# Fitting a helical minibinder to an Arcadin 1 domain

A lysine stood out at this binding site, a positive charge beside a patch of leucines, isoleucines and a phenylalanine. It belonged to the target, an Arcadin 1 domain-containing protein from Thermoproteaceae, whose sequence here may cover just one domain.

Target: MTEAPISLTTPVTILGLAKRPGVTRDGRAVLSLNASINGTTYEVNLVSKPGQGIEQVLSCLANAGYLTKNGKEFTLEVPTWTLGKAKNNVIWVHVEDYEKLKGTT

Starting binder, 77 residues: MAARRGSPFSRADLRELLRMLLVGNGYMTEEEFERFWAAVENGGPSPEELRAHPDMSMKEYLRLAERALRARRRRRR

Predicted structure:
């Protein structure tokens, strides 16, 4: 029996910026967030597609349902495998990684 | 006019989040943020400009976005 798509995301609570936003050599914006998972703070580095600004990264994720507001808090869904690759509680999440979530079905 | 209803994450929510991140962390003033947001609503800097400035500060980003906005306004006259 074919199963429905499996969601492999983990919600994190956005606390603020970890460091100054940047731009890569190939024109990708980097938005570095302090975010909380069950009381543990991670540095979440969101990396845009080439030519997108930091606002477009957030807008893209919100339109796909991965960024929501709960009261005064903002919740971001990150692909769970990015947490498995964390080093020193730092993860890197490319916008393209979310396309892989849709492709796993 | 955009509907205010139904979206779990609105454009106002996006603005609020960006304001919290950029103004709340001291990277820009409220006045600078208003200009940044106006530029965002009008497209911001081109991909070519972003690639040309790999270590761009947020103030430089704002300046490029405002330049692009002013250029578009002149063309629309």
């Amino acid at each position: 029996m074919t199963e429905a798509p499996i969601s492999l995301t983990t919600p994190v609570t956005i606390l603020g910026l970890a460091k100054r936003p940047g731009v890569t050599r190939d024109g990708r914006a980097v938005l570095s967030l302090n975010a909380s998972i069950n009381g543990t703070t991670y540095e979440v580095n969101l990396v845009s597609k080439p030519g997108q600004g930091i606002e477009q990264v957030l807008s893209c994720l919100a339109n796909a349902g991965y960024l929501t507001k709960n009261g005064k808090e903002f919740t971001l869904e990150v692909p769970t495998w990015t947490l498995g690759k964390a080093k020193n509680n730092v993860i890197w999440v490319h916008v393209e990684d979310y396309e892989k979530l849709k492709g796993t079905t | 006019m955009a509907a205010r209803r139904g979206s779990p994450f609105s454009r106002a929510d996006l603005r609020e989040l960006l304001r919290m991140l950029l103004v709340g962390n001291g990277y820009m003033t409220e006045e600078e943020f208003e200009r940044f947001w106006a530029a965002v609503e009008n497209g911001g800097p081109s991909p070519e400009e972003l690639r040309a400035h790999p270590d761009m500060s947020m103030k430089e980003y704002l300046r490029l976005a405002e330049r692009a906005l002013r250029a578009r306004r002149r063309r629309r006259r």

In the starting design, the binder's Asp13 and Glu16 formed salt bridges with that lysine, Lys69. Binder Phe9 and the first helix's Leu14, Leu17, Leu18 and Leu21 covered the nonpolar surface, while the later helices reached around target Gly51, Ile54 and Glu55.

Structures and outcomes alike were computed rather than measured, reflecting how a prediction model judged each interface. Every round began from the best design so far, called the parent, and all changes were to the binder.

## 1. Leu22 to Glu

Changing Leu22 to Glu gave a poorer predicted binder, and the parent stayed. This first-helix leucine had only grazed target Leu17 and Pro21, yet the variant could not be placed reliably. A negative charge may have been unwelcome beside those nonpolar residues.

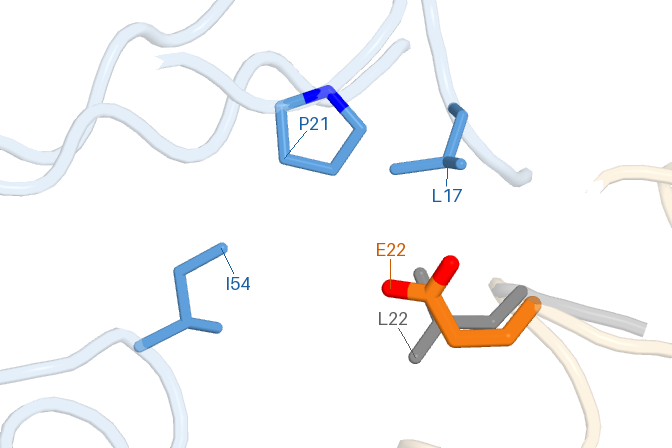
Leu22 to Glu, with the old side chain in gray, the new one in orange, and target Leu17, Pro21 and Ile54 in blue. Throughout, dashed lines are the polar contacts of just the one model drawn; the description keeps to bonds found in a majority of the models.

## 2. Phe9 to Met

Phe9 to Met ranked about level with the parent and was not kept. From its loop, the ring had rested against target Ala62, Leu67, Thr68 and Phe74. Methionine reached all of these plus Lys69. Elsewhere, binder Gly6 and Ser7 gained backbone hydrogen bonds to target Asn70 and Lys69, and binder Tyr61 met target Gly53. A flexible hydrophobic chain could apparently stand in for the ring, but the extra contacts brought no clear benefit.

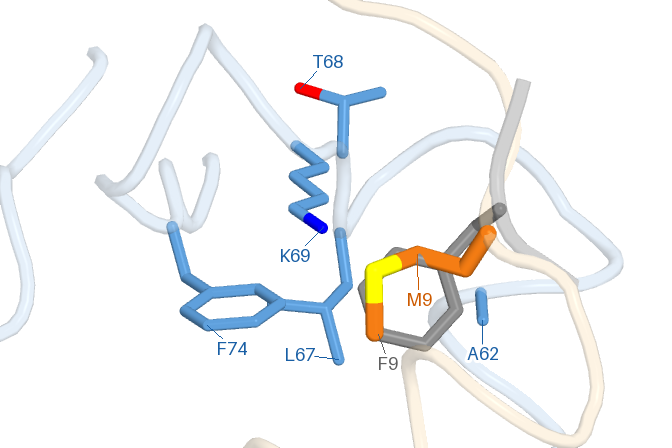
Phe9 to Met beside target Ala62, Leu67, Thr68, Lys69 and Phe74.

## 3. Tyr27 to Trp

Predicted binding was essentially unchanged by Tyr27 to Trp, so tyrosine remained. Either ring at this loop position lay against target Leu17 and Arg20, and the larger one found no new partner. Binder Phe9 picked up a contact with target Lys69, to no evident advantage.

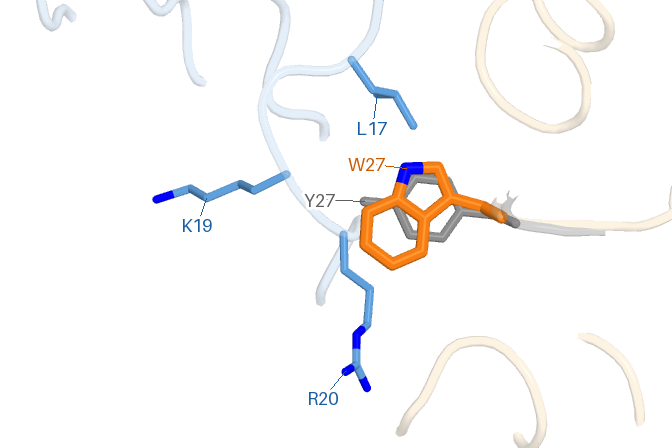
Tyr27 to Trp with target Leu17, Lys19 and Arg20.

## 4. Pro47 to His

Pro47 to His made little difference to the ranking and was set aside. The proline, in the third helix, touched target Gly51, and histidine extended that contact to Pro50. Covering more of this target loop was not enough to improve the design.

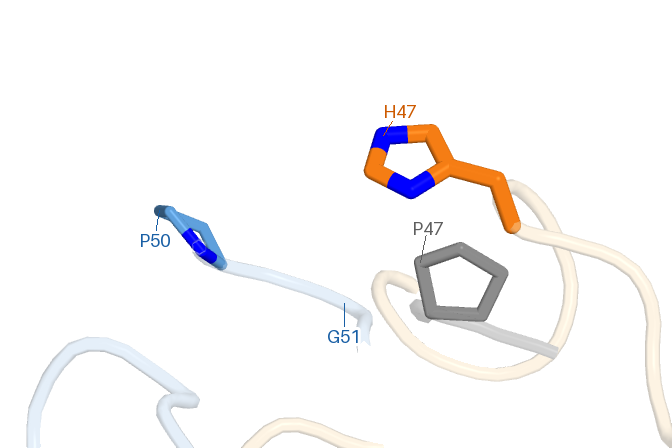
Pro47 to His next to target Pro50 and Gly51.

## 5. Leu14 to Phe, Phe36 to Leu, Pro54 to Glu, Tyr61 to Phe

Together, Leu14 to Phe, Phe36 to Leu, Pro54 to Glu and Tyr61 to Phe ranked worse, and none was carried forward. In the parent, Leu14 leaned on target Leu58 and Tyr61 hydrogen-bonded to target Glu55. Binder Phe36 only brushed that glutamate, and Pro54 skimmed target Val23, Thr24 and Arg25.

The variant had no dependable binding arrangement. Removing the tyrosine hydroxyl ruled out its hydrogen bond, and a ring at position 14 may have crowded the interface, but the effects could not be separated.

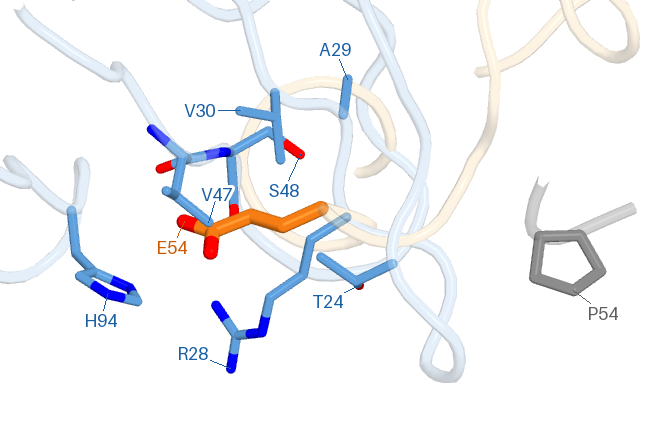
Pro54 to Glu, overlaid on the parent's pose, with target residues including Thr24, Arg28, Ala29 and Val30.

## 6. Arg51 to Gln

Arg51 to Gln was computed to be roughly neutral, leaving the parent in place. Both side chains reached from the third helix to target Gly27. Arginine had no salt bridge with the target, which may be why its charge was dispensable.

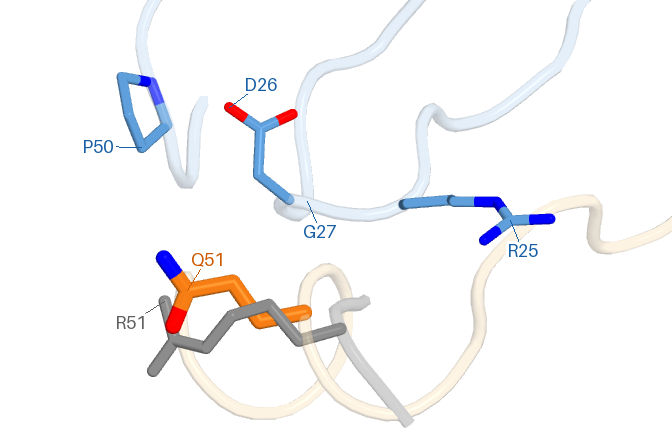
Arg51 to Gln near target Arg25, Asp26, Gly27 and Pro50.

## 7. Phe9 to Val, Leu17 to Ile, Leu18 to Arg, Ser57 to Glu

The variant combining Phe9 to Val, Leu17 to Ile, Leu18 to Arg and Ser57 to Glu was expected to be a weaker binder and was dropped. Binder Phe9 and Leu17 had shared target Leu67 and Phe74, while Leu18 had covered target Ile54, Glu55 and Leu58. Ser57, in a binder loop, scarcely reached target Arg20.

The new complex was too uncertain to interpret. Shrinking, reshaping and charging the hydrophobic face all at once plausibly spoiled its fit, though no single change could be blamed.

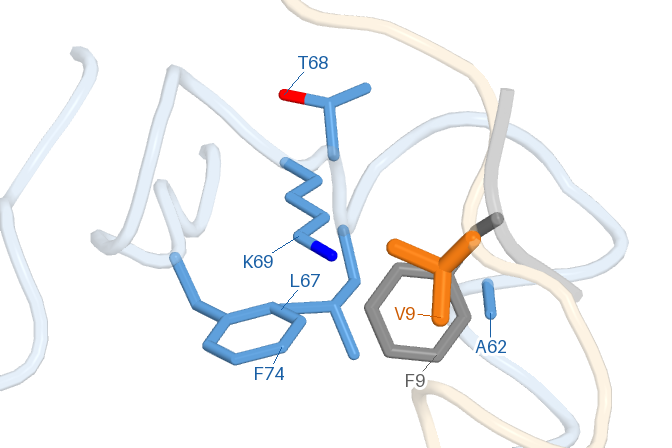
Phe9 to Val among target Ala62, Leu67, Thr68, Lys69 and Phe74.

## 8. Asp55 to Pro

Asp55 to Pro produced a better predicted binder, which became the parent. This loop position made only glancing contact with target Val23, before and after. The gains came elsewhere: binder Leu50 met target Gln52, binder Arg51 met target Pro50, and binder Tyr61 met target Gly53.

Proline restricts the backbone, so it may have shaped the loop between the third and fourth helices in a way that settled both against the target.

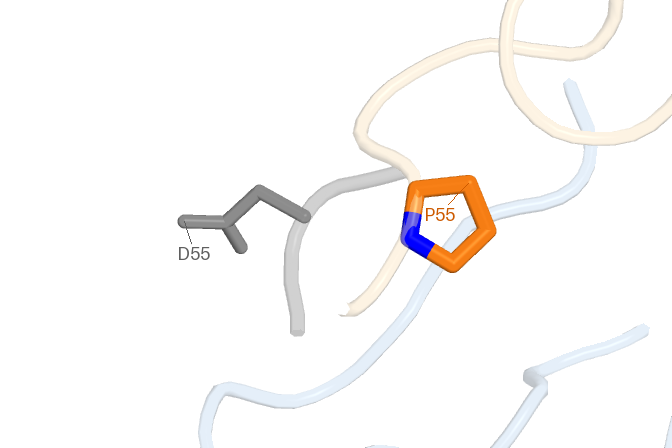
Asp55 to Pro, with the old binder overlaid on the new pose and no target residue close enough to draw.

## 9. Ala38 to Val

Ala38 to Val ranked better and joined Pro55 in the parent. Neither residue at this second-helix position touched the target consistently. Binder Pro54 gained a contact with target Val23, while binder Leu50 lost its contact with target Gln52. That exchange did not explain the improvement, which may have come from packing within the binder.

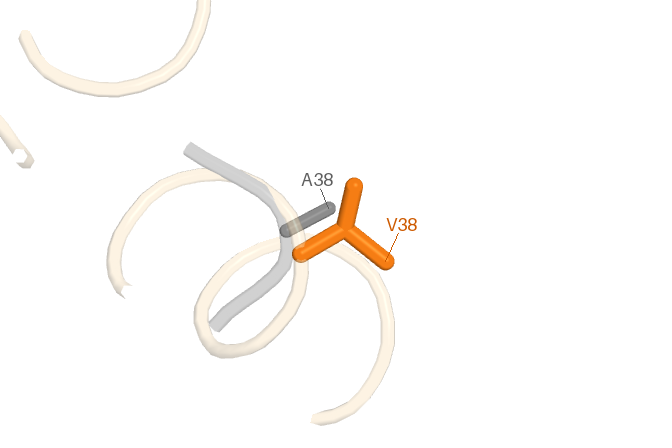
Ala38 to Val, with no target residue near enough to be shown.

## 10. Tyr27 to Pro, Phe36 to Leu, His53 to Asn, Ser57 to Thr

The combination of Tyr27 to Pro, Phe36 to Leu, His53 to Asn and Ser57 to Thr was computed to be favorable, and all four were carried forward. By now, binder Tyr27 lay against target Leu17, Lys19 and Arg20 and hydrogen-bonded to the Arg20 backbone. Proline kept only the contact with target Leu17, and binder Asn25 lost its hydrogen bond to that residue's backbone.

Position 36 gave up its faint touch on target Glu55, and loop positions 53 and 57 had no lasting target contact in either design. These losses did not account for the gain. A better loop shape was one possibility, but no change was tested alone.

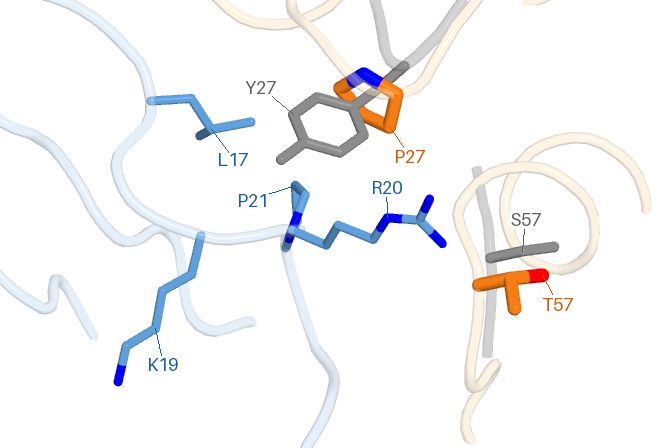
Tyr27 to Pro and Ser57 to Thr with target Leu17, Lys19, Arg20 and Pro21.

## 11. Leu18 to Phe

With Leu18 to Phe, the design ranked far worse, so leucine stayed. In the parent, this first-helix residue sat against Glu55 and Leu58 on the target's helix. Phenylalanine kept both and added Ile54, while binder Met20 came against target Phe74. The bulky, rigid ring may have disturbed how the two helices fitted together, even as it touched more of the target.

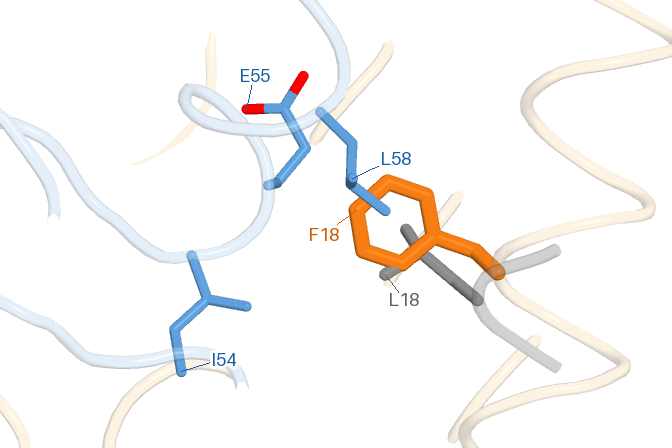
Leu18 to Phe facing target Ile54, Glu55 and Leu58.

## 12. Asp13 to Glu

Asp13 to Glu made a much poorer predicted binder and was discarded. From the first helix, aspartate had both touched target Lys69 and formed a salt bridge with it. Glutamate stayed in contact but lost the bridge, and a new contact between binder Met20 and target Phe74 did not compensate. The charge was identical, so the likely problem was geometry, with an extra methylene carrying the carboxylate out of position.

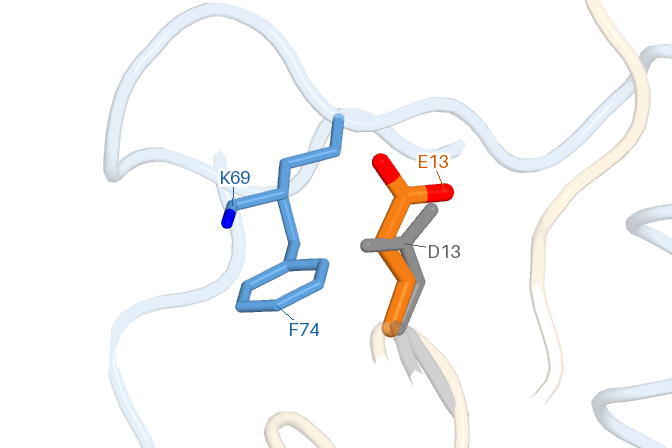
Asp13 to Glu beside target Lys69 and Phe74.

## 13. Leu17 to Ile

On its own, Leu17 to Ile was computed to be strongly unfavorable, and the parent stood. The binder's leucine had nestled among target Ile14, Leu58, Leu67 and Phe74, but isoleucine reached only Leu67 and Phe74. Binder Tyr61 also lost a hydrogen bond to the backbone of target Ile54, although binder Met20 again met target Phe74.

Isoleucine has the same atoms as leucine but branches closer to the backbone. This pocket seemed to depend on shape as well as hydrophobicity.

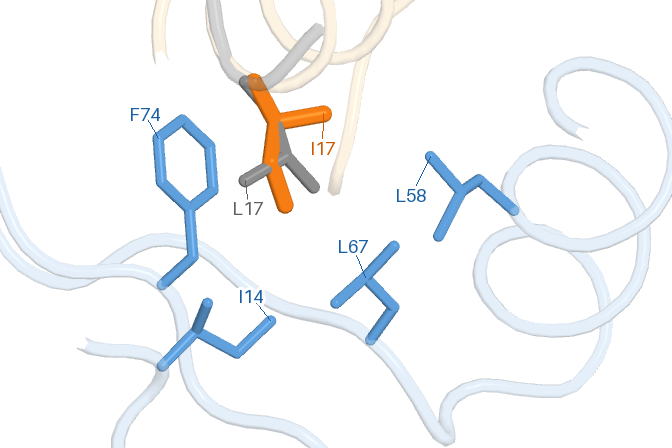
Binder Leu17 to Ile among target Ile14, Leu58, Leu67 and Phe74.

## 14. Asp13 to Glu, Leu22 to Ile, Leu50 to Phe, Pro54 to Val

A far weaker binder was expected from Asp13 to Glu, Leu22 to Ile, Leu50 to Phe and Pro54 to Val, and the set was rejected. The parent's Asp13 had paired with target Lys69, and its Leu22 lightly touched target Leu17 and Pro21. Its Leu50 lay along target Gly51 and Gln52, and its Pro54 against target Val23.

No trustworthy placement emerged for the variant. Asp13 to Glu had already been costly alone and might have sufficed here, leaving the roles of the others unknown.

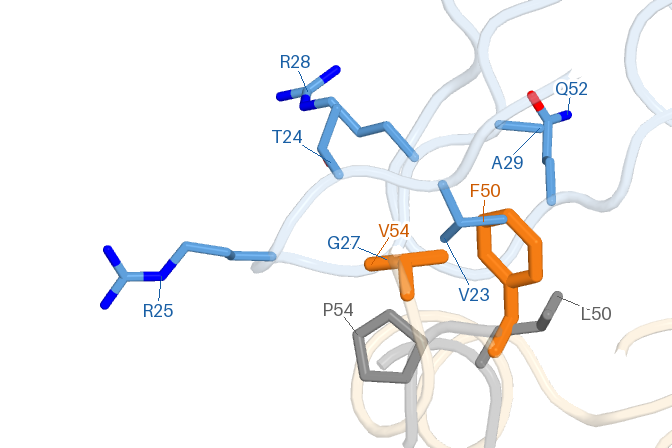
Leu50 to Phe and Pro54 to Val, overlaid on the parent's pose, with target residues including Val23, Thr24, Gly27 and Gln52.

## 15. Pro47 to Tyr

Pro47 to Tyr ranked much worse and was not adopted. Tyrosine kept proline's contact with target Gly51 and added Pro50, just as histidine had done without penalty in round 4. The contacts therefore offered no explanation. The larger ring, or the different parent, may have mattered.

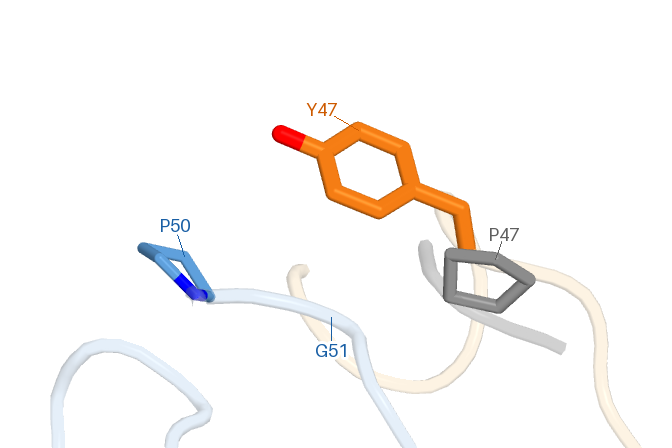
Pro47 to Tyr alongside target Pro50 and Gly51.

## 16. Leu17 to His

Changing Leu17 to His yielded a far poorer predicted binder, so leucine was retained. Where the parent had filled the pocket formed by target Ile14, Leu58, Leu67 and Phe74, the variant could not be positioned with any certainty. A flat, polar ring probably suited those nonpolar walls badly. Together with the isoleucine result, this suggested a need for both leucine's shape and its chemistry.

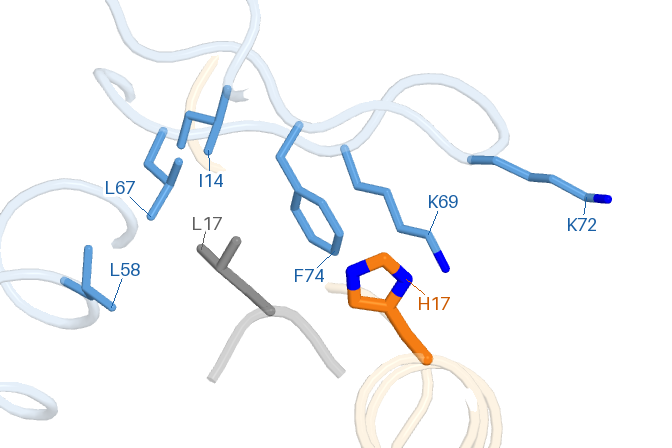
Binder Leu17 to His, overlaid on the parent's pose, with target residues including Ile14, Leu58, Leu67 and Phe74.

## 17. Val40 to Lys

Val40 to Lys was computed to be highly unfavorable and was left behind. The second-helix valine had rested against target Glu55. Lysine did too, but formed no salt bridge despite its opposite charge.

The binder shifted: its Leu50 and Arg51 came off target Gly51, its Tyr61 left target Gly53, and its Met20 met target Phe74. Accommodating the longer side chain may have pulled the later helices away from the target's loop.

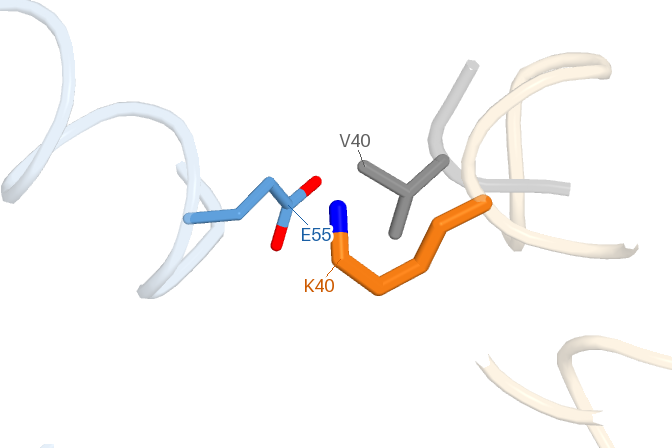
Val40 to Lys next to target Glu55.

## 18. Leu18 to Gly

Leu18 to Gly was expected to give a much weaker binder, and the parent was kept. Glycine removed the side chain that had covered target Glu55 and Leu58, and no reliable complex was predicted. It probably left a gap and may have loosened the first helix. Since phenylalanine had also fared badly, this position appeared to favor an intermediate size.

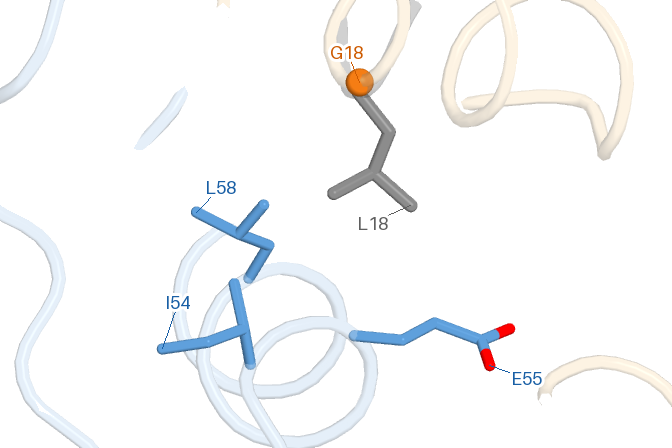
Leu18 to Gly opposite target Ile54, Glu55 and Leu58.

## The final design

The best design came from round 10 and ranked far better than the start, with a confidently predicted interface. It carried Tyr27 to Pro, Phe36 to Leu, Ala38 to Val, His53 to Asn, Asp55 to Pro and Ser57 to Thr.

Final binder: MAARRGSPFSRADLRELLRMLLVGNGPMTEEEFERLWVAVENGGPSPEELRANPPMTMKEYLRLAERALRARRRRRR

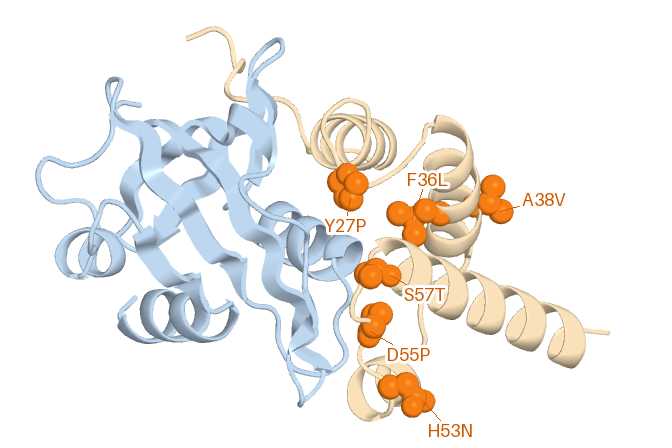
The final complex, with the target in pale blue, the binder in pale orange and side chains that differ from the start as orange spheres.

## What this target wants

The predictions favored a closely fitted hydrophobic face on the binder's first helix, with Leu17 among target Ile14, Leu58, Leu67 and Phe74, and Leu14 and Leu18 against target Leu58. Binder Leu21 extended that face to target Gly16, Leu17 and Leu33, while position 9 accepted phenylalanine or methionine. Target Lys69 paired with binder Asp13 and Glu16, with the shorter acid strongly preferred at 13.

A second surface set binder Pro47, Leu50 and Arg51 along the target loop around Gly51. Nearby, binder Val40 and Met58 offered nonpolar side chains to target Glu55 and Ile54 respectively, and binder Tyr61 hydrogen-bonded to both.

The predictions argued against isoleucine or histidine at binder position 17, phenylalanine or glycine at 18, glutamate at 13 or 22, lysine at 40 and tyrosine at 47. They favored keeping the central side chains intact and adjusting the loops and framework around them, most clearly with proline at 55 and valine at 38.